# Binder design notes: KTSC domain-containing protein

The target is a KTSC domain-containing protein from Eubacteriales, and the binder is a 63-residue miniprotein.

Target sequence: MISLNLTNVKDFMSHLLLSETFDNFYFIEGEIVTFNTFTIDGYIQKDFFDSDAELTEYSYWKNLREYCFSLIRGKRTPLSFRLVFSLSRENMERTVRKSTPSLNPDDVQGLYLNIRYDGSHLACVTGTSFKTFSLDKSLEHAWDDMVKKFLKQKKIEFEEE

Starting binder, the first template: MLTREEIAEEYEKKYRAKRKEYRERLAETDDDISPEELFRILYEAYEELQELRRAYLAALARR

Here is the predicted structure of the unmutated complex.
């Protein structure tokens, strides 16, 4: 787990709301605080659909971005927000096979990117979750490195804590 | 008369162009832009994107 200070807030907001940068991440959950607290759960309700053969477990960011954007809309800044992304199941499995081939992808709950804004500062906190307890930190370190490389590739400025 | 597919393609072009316009507008601002001004610009972007979506839906309905 690492915490990254995102030093250019406007650039990050442009990536988040106006670009395709995060489109293929799962959106796990979010909280946006303005005049109320709004929460959004990205878990797909399979009962809403006539057929679920091709449904993912969570919505992609691109499918929920406009709803979150609408909540940030006011003429006033939000007091805070928190957005939890993860790699899609497919991309998480590819990462595990590449970086930690001894680990069964089925034992991994997810690889998370937690975005936090407090009205002034923007932070990104990585997370790795297993379905069973594990003391092996190889996947956690691989994910932390991947996140830093991703931000650098997208030219998103950050400082490590 | 445009087909449903042609209407969707025109919308997608306008949507991407509008997002790019606002990305460039934000890039031209000072890096220490106030949160108030930042979110005001983002709100303007949201409103314009919604206007494009409404025009798209209206075009589909006339078809």
């Amino acid at each position: 787990m690492i915490s990254l200070n995102l030093t250019n807030v406007k650039d990050f907001m442009s990536h988040l709301l106006l670009s395709e940068t995060f489109d293929n991440f799962y959106f796990i959950e979010g909280e946006i605080v303005t005049f109320n607290t709004f929460t959004i759960d990205g878990y797909i309700q399979k009962d809403f659909f006539d057929s679920d053969a091709e449904l993912t477990e969570y919505s992609y960011w691109k499918n929920l971005r406009e709803y979150c954007f609408s909540l940030i809309r006011g003429k006033r800044t939000p007091l805070s927000f928190r957005l939890v992304f993860s790699l899609s199941r497919e991309n998480m499995e590819r990462t595990v096979r590449k970086s930690t081939p001894s680990l069964n992808p089925d034992d991994v709950q997810g690889l998370y990117l937690n975005i936090r804004y407090d009205g002034s500062h923007l932070a990104c906190v990585t997370g790795t979750s297993f379905k069973t307890f594990s003391l092996d930190k190889s996947l956690e370190h691989a994910w932390d490195d991947m996140v830093k490389k991703f931000l650098k590739q997208k030219k998103i400025e950050f400082e490590e804590e | 008369m445009l087909t449903r597919e042609e209407i969707a393609e025109e919308y997608e072009k306008k949507y991407r162009a509008k997002r790019k316009e606002y990305r460039e507008r934000l890039a031209e601002t000072d890096d220490d832009i106030s949160p108030e001004e930042l979110f005001r610009i983002l709100y303007e972007a949201y409103e314009e994107l919604q206007e494009l979506r409404r025009a798209y839906l209206a075009a589909l309905a006339r078809r």

All structures and outcomes described here are computed, and none has been checked by experiment.

## Step 1: T29N, P35V and L42Y

In the binder's loop, Thr29 hydrogen-bonded to the target's Lys10 through both its backbone and its side chain. On helix 2, Pro35 made marginal contact with Thr77, Tyr117 and Gly119, while Leu42 sat against Met13, Leu17 and Leu18. Modeling suggested that, upon T29N, P35V and L42Y, the binder lost much of its affinity for the target. The template stayed unchanged. The model could not place the new complex reliably, so there are no new contacts to read. One possible reason is that the larger, more polar tyrosine suited the greasy surface around Leu42 poorly.

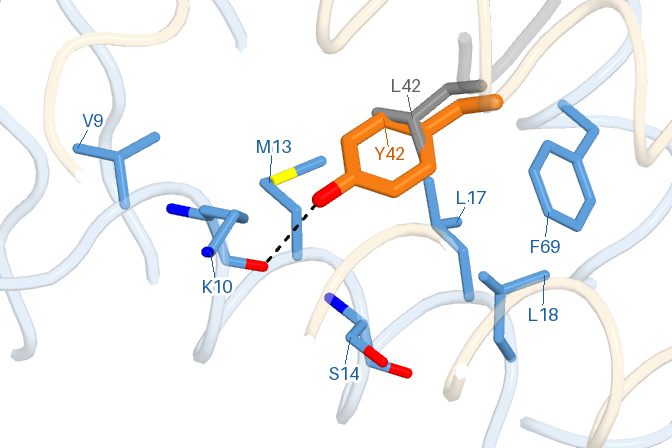
Close-up of L42Y, with the old side chain in gray, the new one in orange and target residues including Met13, Leu17, Leu18 and Phe69 in blue. Throughout, dashed lines are the polar contacts of just the one model drawn; the text counts only contacts that most of the models share.

## Step 2: Y43D, Y46F and Q50M

All three positions lie on helix 2. Tyr43 rested on the target's Arg73, Tyr46 covered Phe69, Ser70 and Arg73, and Gln50 had no lasting contact. Following Y43D, Y46F and Q50M, this binder was predicted to bind the target more tightly. All three substitutions were carried into the new template. Asp43 formed a salt bridge with Arg73 and its side chain hydrogen-bonded to the backbone of Gly74. Phe46 kept the contacts of Tyr46, and Met50 still touched nothing steadily. Nearby, the binder's Glu47 also paired with Arg73. The added negative charge beside Arg73 probably helped, although the three changes were not separated.

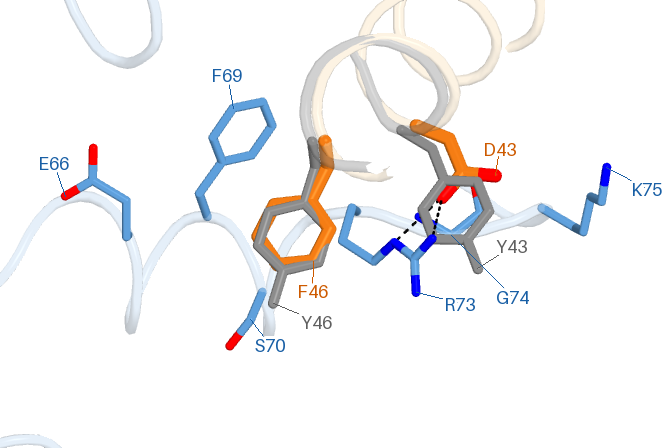
Close-up of Y46F and Y43D, with the target's Glu66, Phe69, Ser70, Arg73, Gly74 and Lys75.

## Step 3: R16K, L26R and F39Y

On helix 1, Arg16 grazed the target's Glu20, while Leu26 lay against Ser14 and hydrogen-bonded to Lys10 through its backbone. On helix 2, Phe39 filled a site formed by Met13, Ile72, Thr77, Pro78 and Tyr117. The R16K, L26R and F39Y substitutions were predicted to reduce affinity for the target greatly. The template was kept. No dependable arrangement of the complex emerged, so the contacts cannot explain the loss. L26R did put a positive charge close to Lys10, a plausible source of repulsion.

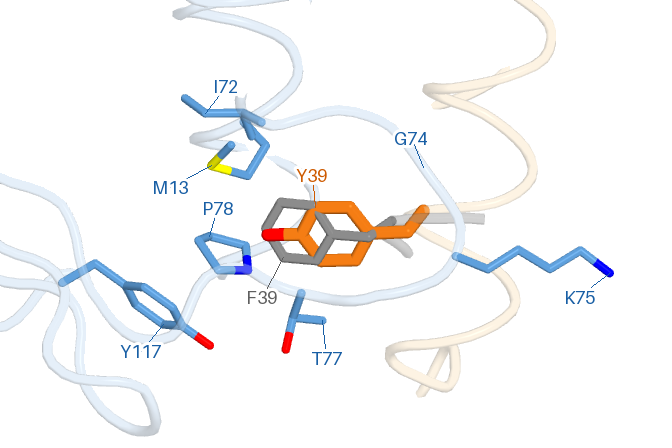
Close-up of F39Y, with target residues including Met13, Ile72, Thr77, Pro78 and Tyr117.

## Step 4: Y15R, R23Y and D31L

Tyr15, on helix 1, hydrogen-bonded to the target's Glu66. Arg23, further along that helix, lay over Leu18 and Ser19, with its side chain hydrogen-bonded to the backbone of Leu18. In the loop, Asp31 hydrogen-bonded to Asn8 and formed a salt bridge with Lys10, despite lying near the acidic Glu157. Modeling suggested that, upon Y15R, R23Y and D31L, the binder lost affinity for the target. The template did not change. Arg15 gained a salt bridge with Glu66, and Tyr23 reached Ser14, His15, Leu18 and Ser19, but Leu31 hardly met Asn8 or Lys10. Losing the charge opposite Lys10 may have outweighed those gains.

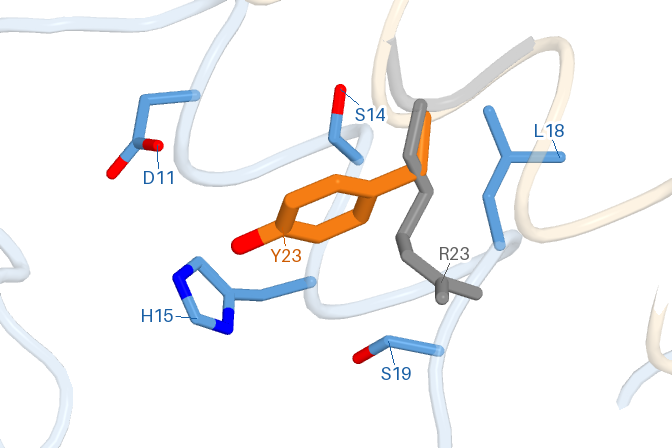
Close-up of R23Y, with the target's Asp11, Ser14, His15, Leu18 and Ser19.

## Step 5: R19L, L42V and L49K

Arg19, on helix 1, touched the target's Leu18 and paired with Glu20, though Arg65 was a like-charged neighbor. On helix 2, Leu42 contacted Met13, Leu18 and Phe69, and Leu49 brushed Phe69. Following R19L, L42V and L49K, this binder was predicted to bind the target much less tightly. The earlier template remained in use. Leu19 kept Leu18 but lost the Glu20 pairing. Val42 reached only Phe69, whereas Lys49 gained a salt bridge with Glu66. Valine's smaller side chain likely left part of the hydrophobic surface uncovered.

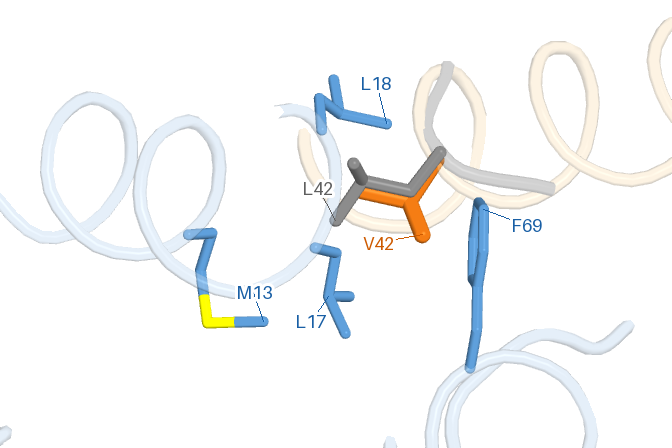
Close-up of L42V, with the target's Met13, Leu17, Leu18 and Phe69.

## Step 6: Y22W, E36S and L38S

Tyr22 on helix 1 had slight contact with the target's Leu18. On helix 2, Glu36 just reached Thr77, and Leu38 lay across Val9 and Lys10. The Y22W, E36S and L38S substitutions were predicted to reduce affinity for the target. None was retained. Trp22 and Ser36 made the same slight contacts as before, while Ser38 kept Lys10 but lost Val9. Serine is smaller and more polar than leucine, which may account for some of the loss.

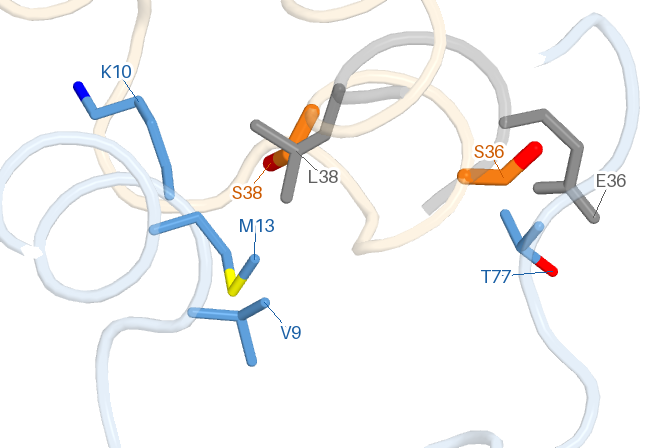
Close-up of L38S and E36S, with the target's Val9, Lys10, Met13 and Thr77.

## Step 7: P35I, L42F and A45P

These substitutions were all on helix 2. Pro35 lightly touched the target's Thr77, Tyr117 and Gly119, Leu42 covered Met13, Leu18 and Phe69, and Ala45 skimmed Leu18 and Phe69. Modeling suggested that, upon P35I, L42F and A45P, the binder lost much of its affinity for the target. The template was left as it was. The predicted complex was too uncertain to give usable contacts. Proline in the middle of a helix usually disrupts it, so A45P is a likely contributor.

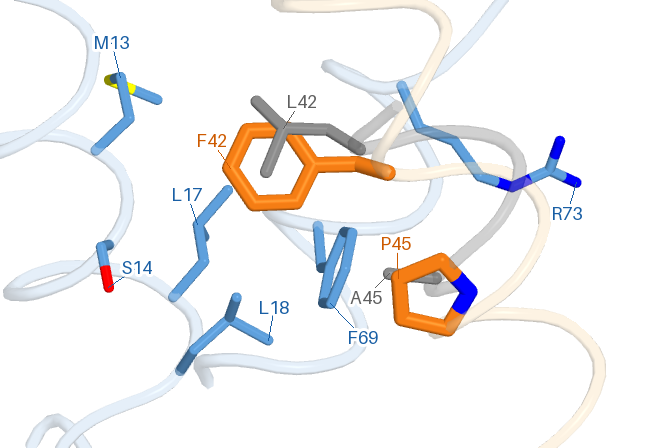
Close-up of L42F and A45P, with target residues including Met13, Leu17, Leu18 and Phe69.

## Step 8: R16W, L38I and F46L

Arg16 on helix 1 came near the target's Glu20. On helix 2, Leu38 met Val9 and Lys10, and Phe46 lay on Phe69, Ser70 and Arg73. Following R16W, L38I and F46L, this binder was predicted to bind the target much less tightly. The template stood. All three new side chains kept their predecessors' contacts, although Asp31 lost its hydrogen bond to Asn8. The contacts do not explain so large a drop; loss of the aromatic ring at position 46 is one possibility.

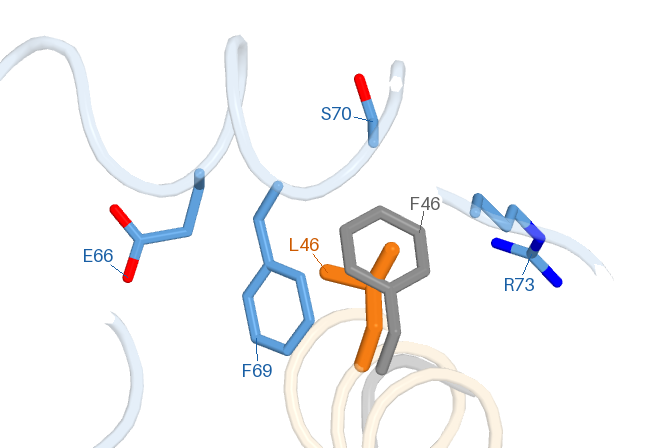
Close-up of F46L, with the target's Glu66, Phe69, Ser70 and Arg73.

## Step 9: D31N, D43Q and A45M

Loop residue Asp31 paired with the target's Lys10 and hydrogen-bonded to Asn8. On helix 2, Asp43 paired with Arg73 and bonded to the backbone of Gly74, while Ala45 only skimmed Leu18 and Phe69. The D31N, D43Q and A45M substitutions were predicted to reduce affinity for the target greatly. The template was not updated. Asn31 hydrogen-bonded to Asn8 and Lys10, Gln43 still touched Arg73 and Gly74, and Met45 covered Leu18. Both salt bridges were gone, however, and losing two negative charges beside basic target residues is a reasonable explanation.

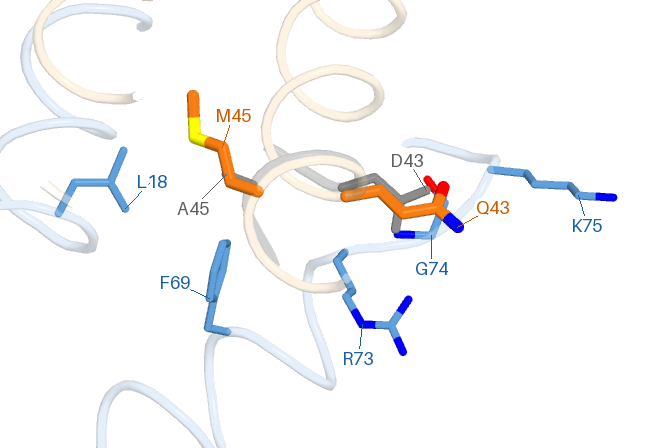
Close-up of D43Q and A45M, with the target's Leu18, Phe69, Arg73, Gly74 and Lys75.

## Step 10: Y11F, R19Q and E47D

Tyr11 on helix 1 had no steady target contact. Arg19, on the same helix, touched the target's Leu18 and paired with Glu20, with Arg65 close by. Glu47 on helix 2 formed a salt bridge with Arg73. Modeling suggested that, upon Y11F, R19Q and E47D, the binder gained affinity for the target. All three substitutions joined the template. Gln19 kept Leu18 without the Glu20 pairing, Asp47 preserved the bridge to Arg73, and the binder's Arg53 now paired with Glu66. Removing the like charge near Arg65 may have helped, but the gain cannot be assigned to one change.

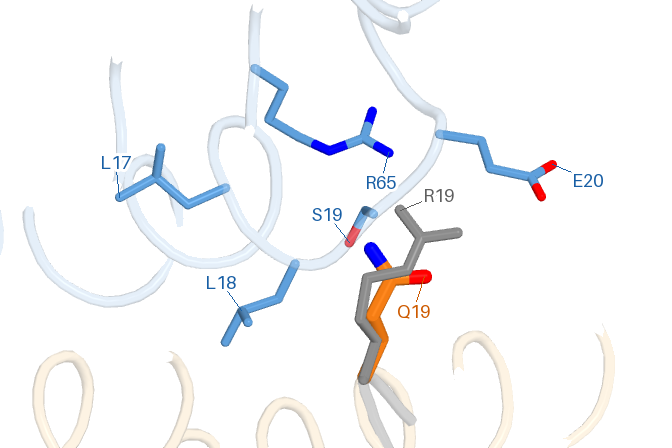
Close-up of R19Q, with the target's Leu17, Leu18, Ser19, Glu20 and Arg65.

## Step 11: R23H, F39M and D47E

Arg23 on helix 1 covered the target's Leu18 and Ser19. On helix 2, Phe39 occupied the site around Met13, Ile72, Thr77, Pro78 and Tyr117, and Asp47 paired with Arg73. Following R23H, F39M and D47E, this binder was predicted to bind the target about as tightly as the template, which was kept. His23 hydrogen-bonded to Ser14 and also touched His15, Leu18 and Ser19. Met39 shifted to Arg73, Arg76 and Thr77, and Glu47 kept the salt bridge. Methionine is also large and hydrophobic, which may be why position 39 tolerated it.

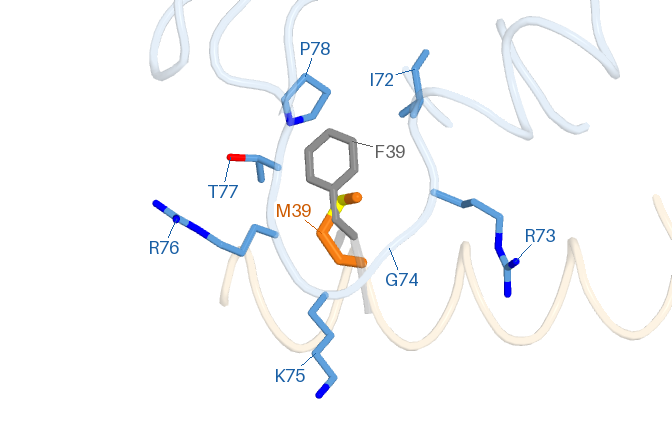
Close-up of F39M, with target residues including Ile72, Arg73, Arg76, Thr77 and Pro78.

## Step 12: R23S, E36L and R53M

Arg23 on helix 1 held the backbone of the target's Leu18 and covered Leu18 and Ser19. On helix 2, Glu36 barely met Thr77, and Arg53 formed a salt bridge with Glu66. The R23S, E36L and R53M substitutions were predicted to reduce affinity for the target. The template carried on unchanged. Ser23 hydrogen-bonded to Ser14 only, Leu36 made faint contact with Lys75 and Thr77, and Met53 lost Glu66. The shorter side chain at 23 and the missing charge at 53 are both plausible causes.

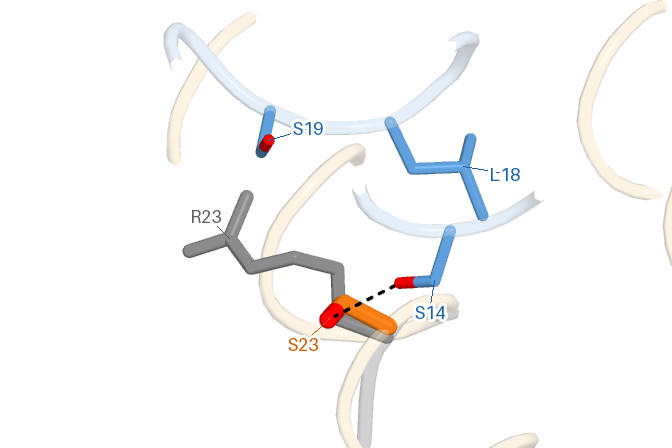
Close-up of R23S, with the target's Ser14, Leu18 and Ser19.

## Step 13: Y15F, L42F and D43V

Tyr15 on helix 1 hydrogen-bonded to the target's Glu66. On helix 2, Leu42 lay on Met13, Leu18 and Phe69, beside Asp43 with its links to Arg73 and Gly74. Modeling suggested that, upon Y15F, L42F and D43V, the binder lost much of its affinity for the target. The template held. Phe15 only grazed Arg65 and Glu66, Phe42 touched Met13, Ser14, Leu17 and Leu18, and Val43 touched Arg73 without a salt bridge. The lost polar and charged links probably mattered more than Phe42's broader contact.

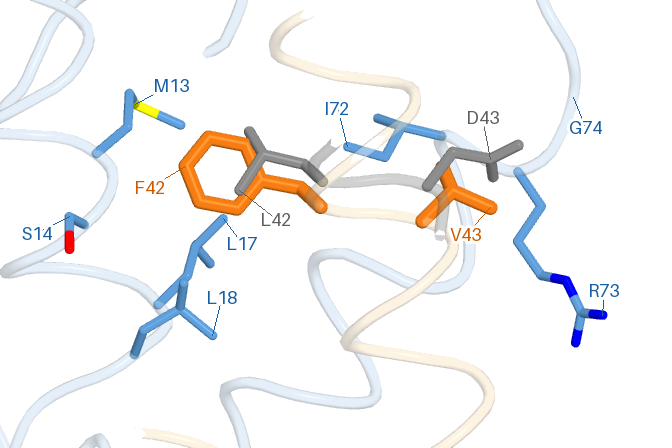
Close-up of L42F and D43V, with target residues including Met13, Leu17, Leu18, Arg73 and Gly74.

## Step 14: T29D, D43Y and R53Y

Loop residue Thr29 bonded to the target's Lys10 through backbone and side chain. On helix 2, Asp43 paired with Arg73, and Arg53 with Glu66. Following T29D, D43Y and R53Y, this binder was predicted to bind the target much less tightly. The template was retained. Asp29 kept only the backbone hydrogen bond, Tyr43 lay on Arg73 and Gly74, and Tyr53 had no steady contact. The binder's Asp47 also lost its bridge to Arg73. Losing several charge pairs at once probably explains much of the decline.

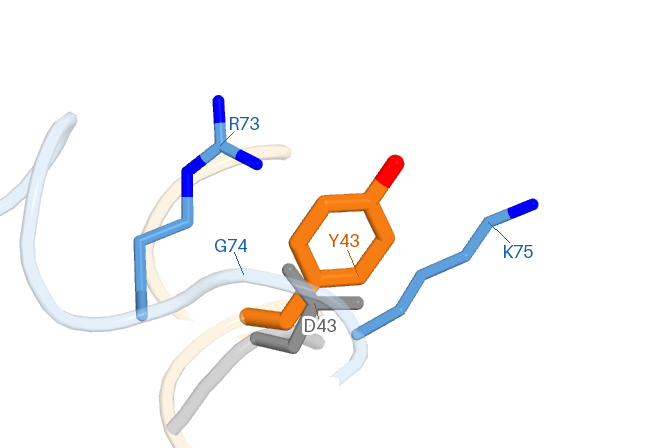
Close-up of D43Y, with the target's Arg73, Gly74 and Lys75.

## Step 15: M1G, Q19M and F46Y

Met1, at the start of the chain, touched nothing on the target. Gln19 on helix 1 lay on Leu18, and Phe46 on helix 2 covered Phe69, Ser70 and Arg73. The M1G, Q19M and F46Y substitutions were predicted to be neutral with respect to affinity for the target. The template was not replaced. Met19 and Tyr46 kept the same contacts, and Gly1 made none. Tyrosine retains the aromatic ring of phenylalanine, consistent with the small effect.

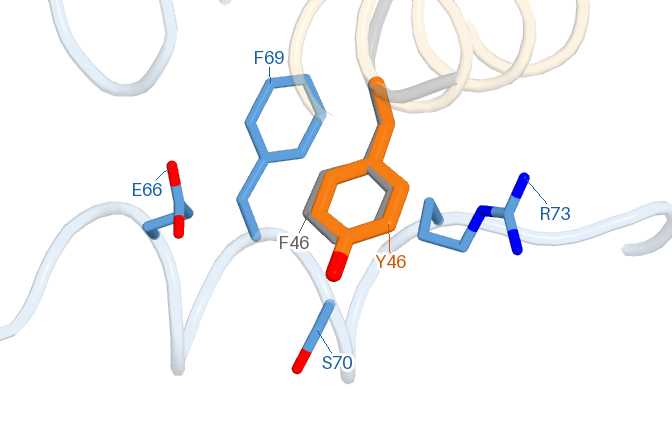
Close-up of F46Y, with the target's Glu66, Phe69, Ser70 and Arg73.

## Step 16: Y15R, A27Y and D31Q

Tyr15 on helix 1 hydrogen-bonded to the target's Glu66, and Ala27, near the helix's end, bonded to Lys10 through its backbone. Loop residue Asp31 paired with Lys10 and hydrogen-bonded to Asn8. Modeling suggested that, upon Y15R, A27Y and D31Q, the binder lost affinity for the target. The template remained. Arg15 paired with Glu20 but sat near the like-charged Arg65, Tyr27 barely met Lys10, and Gln31 moved to Asn8 and the backbone of Thr7. The missing negative charge near Lys10 may again have been costly.

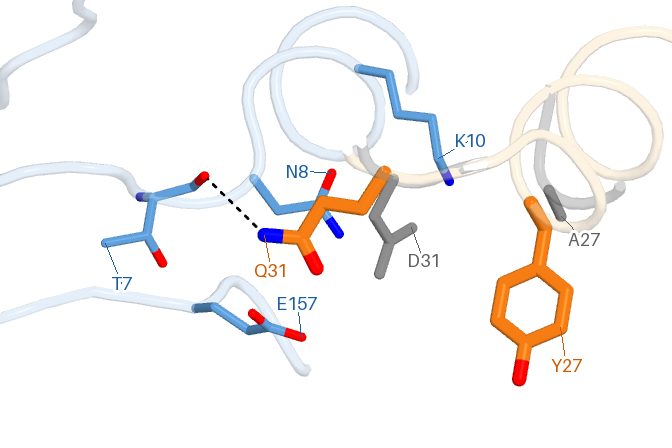
Close-up of D31Q and A27Y, with the target's Thr7, Asn8, Lys10 and Glu157.

## Step 17: D30A, F39K and D43A

Loop residue Asp30 lightly touched the target's Lys10. On helix 2, Phe39 filled the site around Met13, Ile72, Thr77, Pro78 and Tyr117, and Asp43 paired with Arg73. Following D30A, F39K and D43A, this binder was predicted to bind the target much less tightly. The template survived intact. Ala30 still grazed Lys10, Lys39 moved to Lys75, Arg76 and Thr77, and Ala43 scarcely reached Arg73. A positive charge at 39 and the loss of a negative one at 43 both seem ill suited to this basic patch.

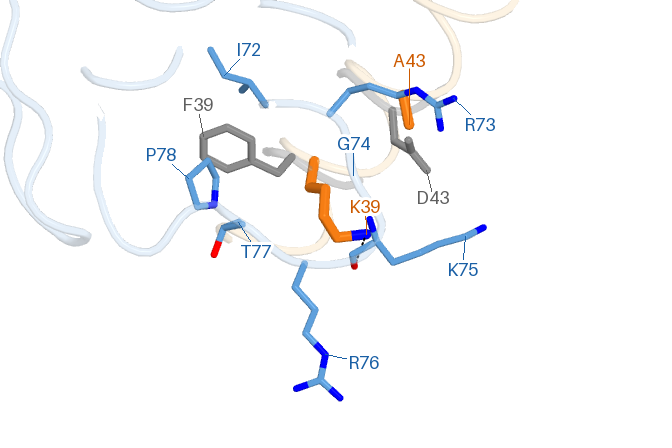
Close-up of F39K and D43A, with target residues including Ile72, Arg73, Lys75, Arg76 and Thr77.

## Final design

The best design overall was the template set in Step 10, carrying Y11F, R19Q, Y43D, Y46F, E47D and Q50M. It was predicted to bind far better than the starting binder.

Final binder sequence: MLTREEIAEEFEKKYRAKQKEYRERLAETDDDISPEELFRILDEAFDELMELRRAYLAALARR

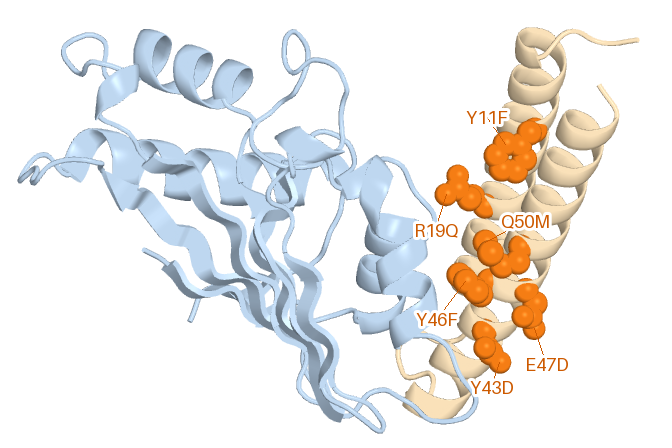
The whole final complex, with the target pale blue, the binder pale orange and the side chains that differ from the start shown as orange spheres.

## What this target wants from a binder

The predictions favor a hydrophobic core on helix 2, flanked by well-placed charges. Leu42 faces the target's Met13, Leu18 and Phe69, and no replacement tried there accompanied a gain. Position 39 favors a large hydrophobe: phenylalanine was best and methionine was tolerated, while tyrosine and lysine appeared in much weaker designs. Position 46 favors an aromatic ring, with phenylalanine and tyrosine about equal. Leucine is the safest choice at 38, next to Val9 and Lys10.

Around that core, charge should complement the target. Acids suit 43 and 47, facing Arg73, and aspartate suits 31, facing Lys10. Every later replacement of Asp43 or Asp31 came with a predicted loss. Arg53 and Tyr15 both appear useful near Glu66. At 23, arginine or histidine fared better than tyrosine or serine. Position 19 does not need a charge, since glutamine and methionine both served.

The predictions advise against proline at 45, positive charge at 26 or 39, and removal of the acids facing Arg73 and Lys10. Because substitutions were always made in threes, these remain well-supported suspicions about single positions, not isolated effects.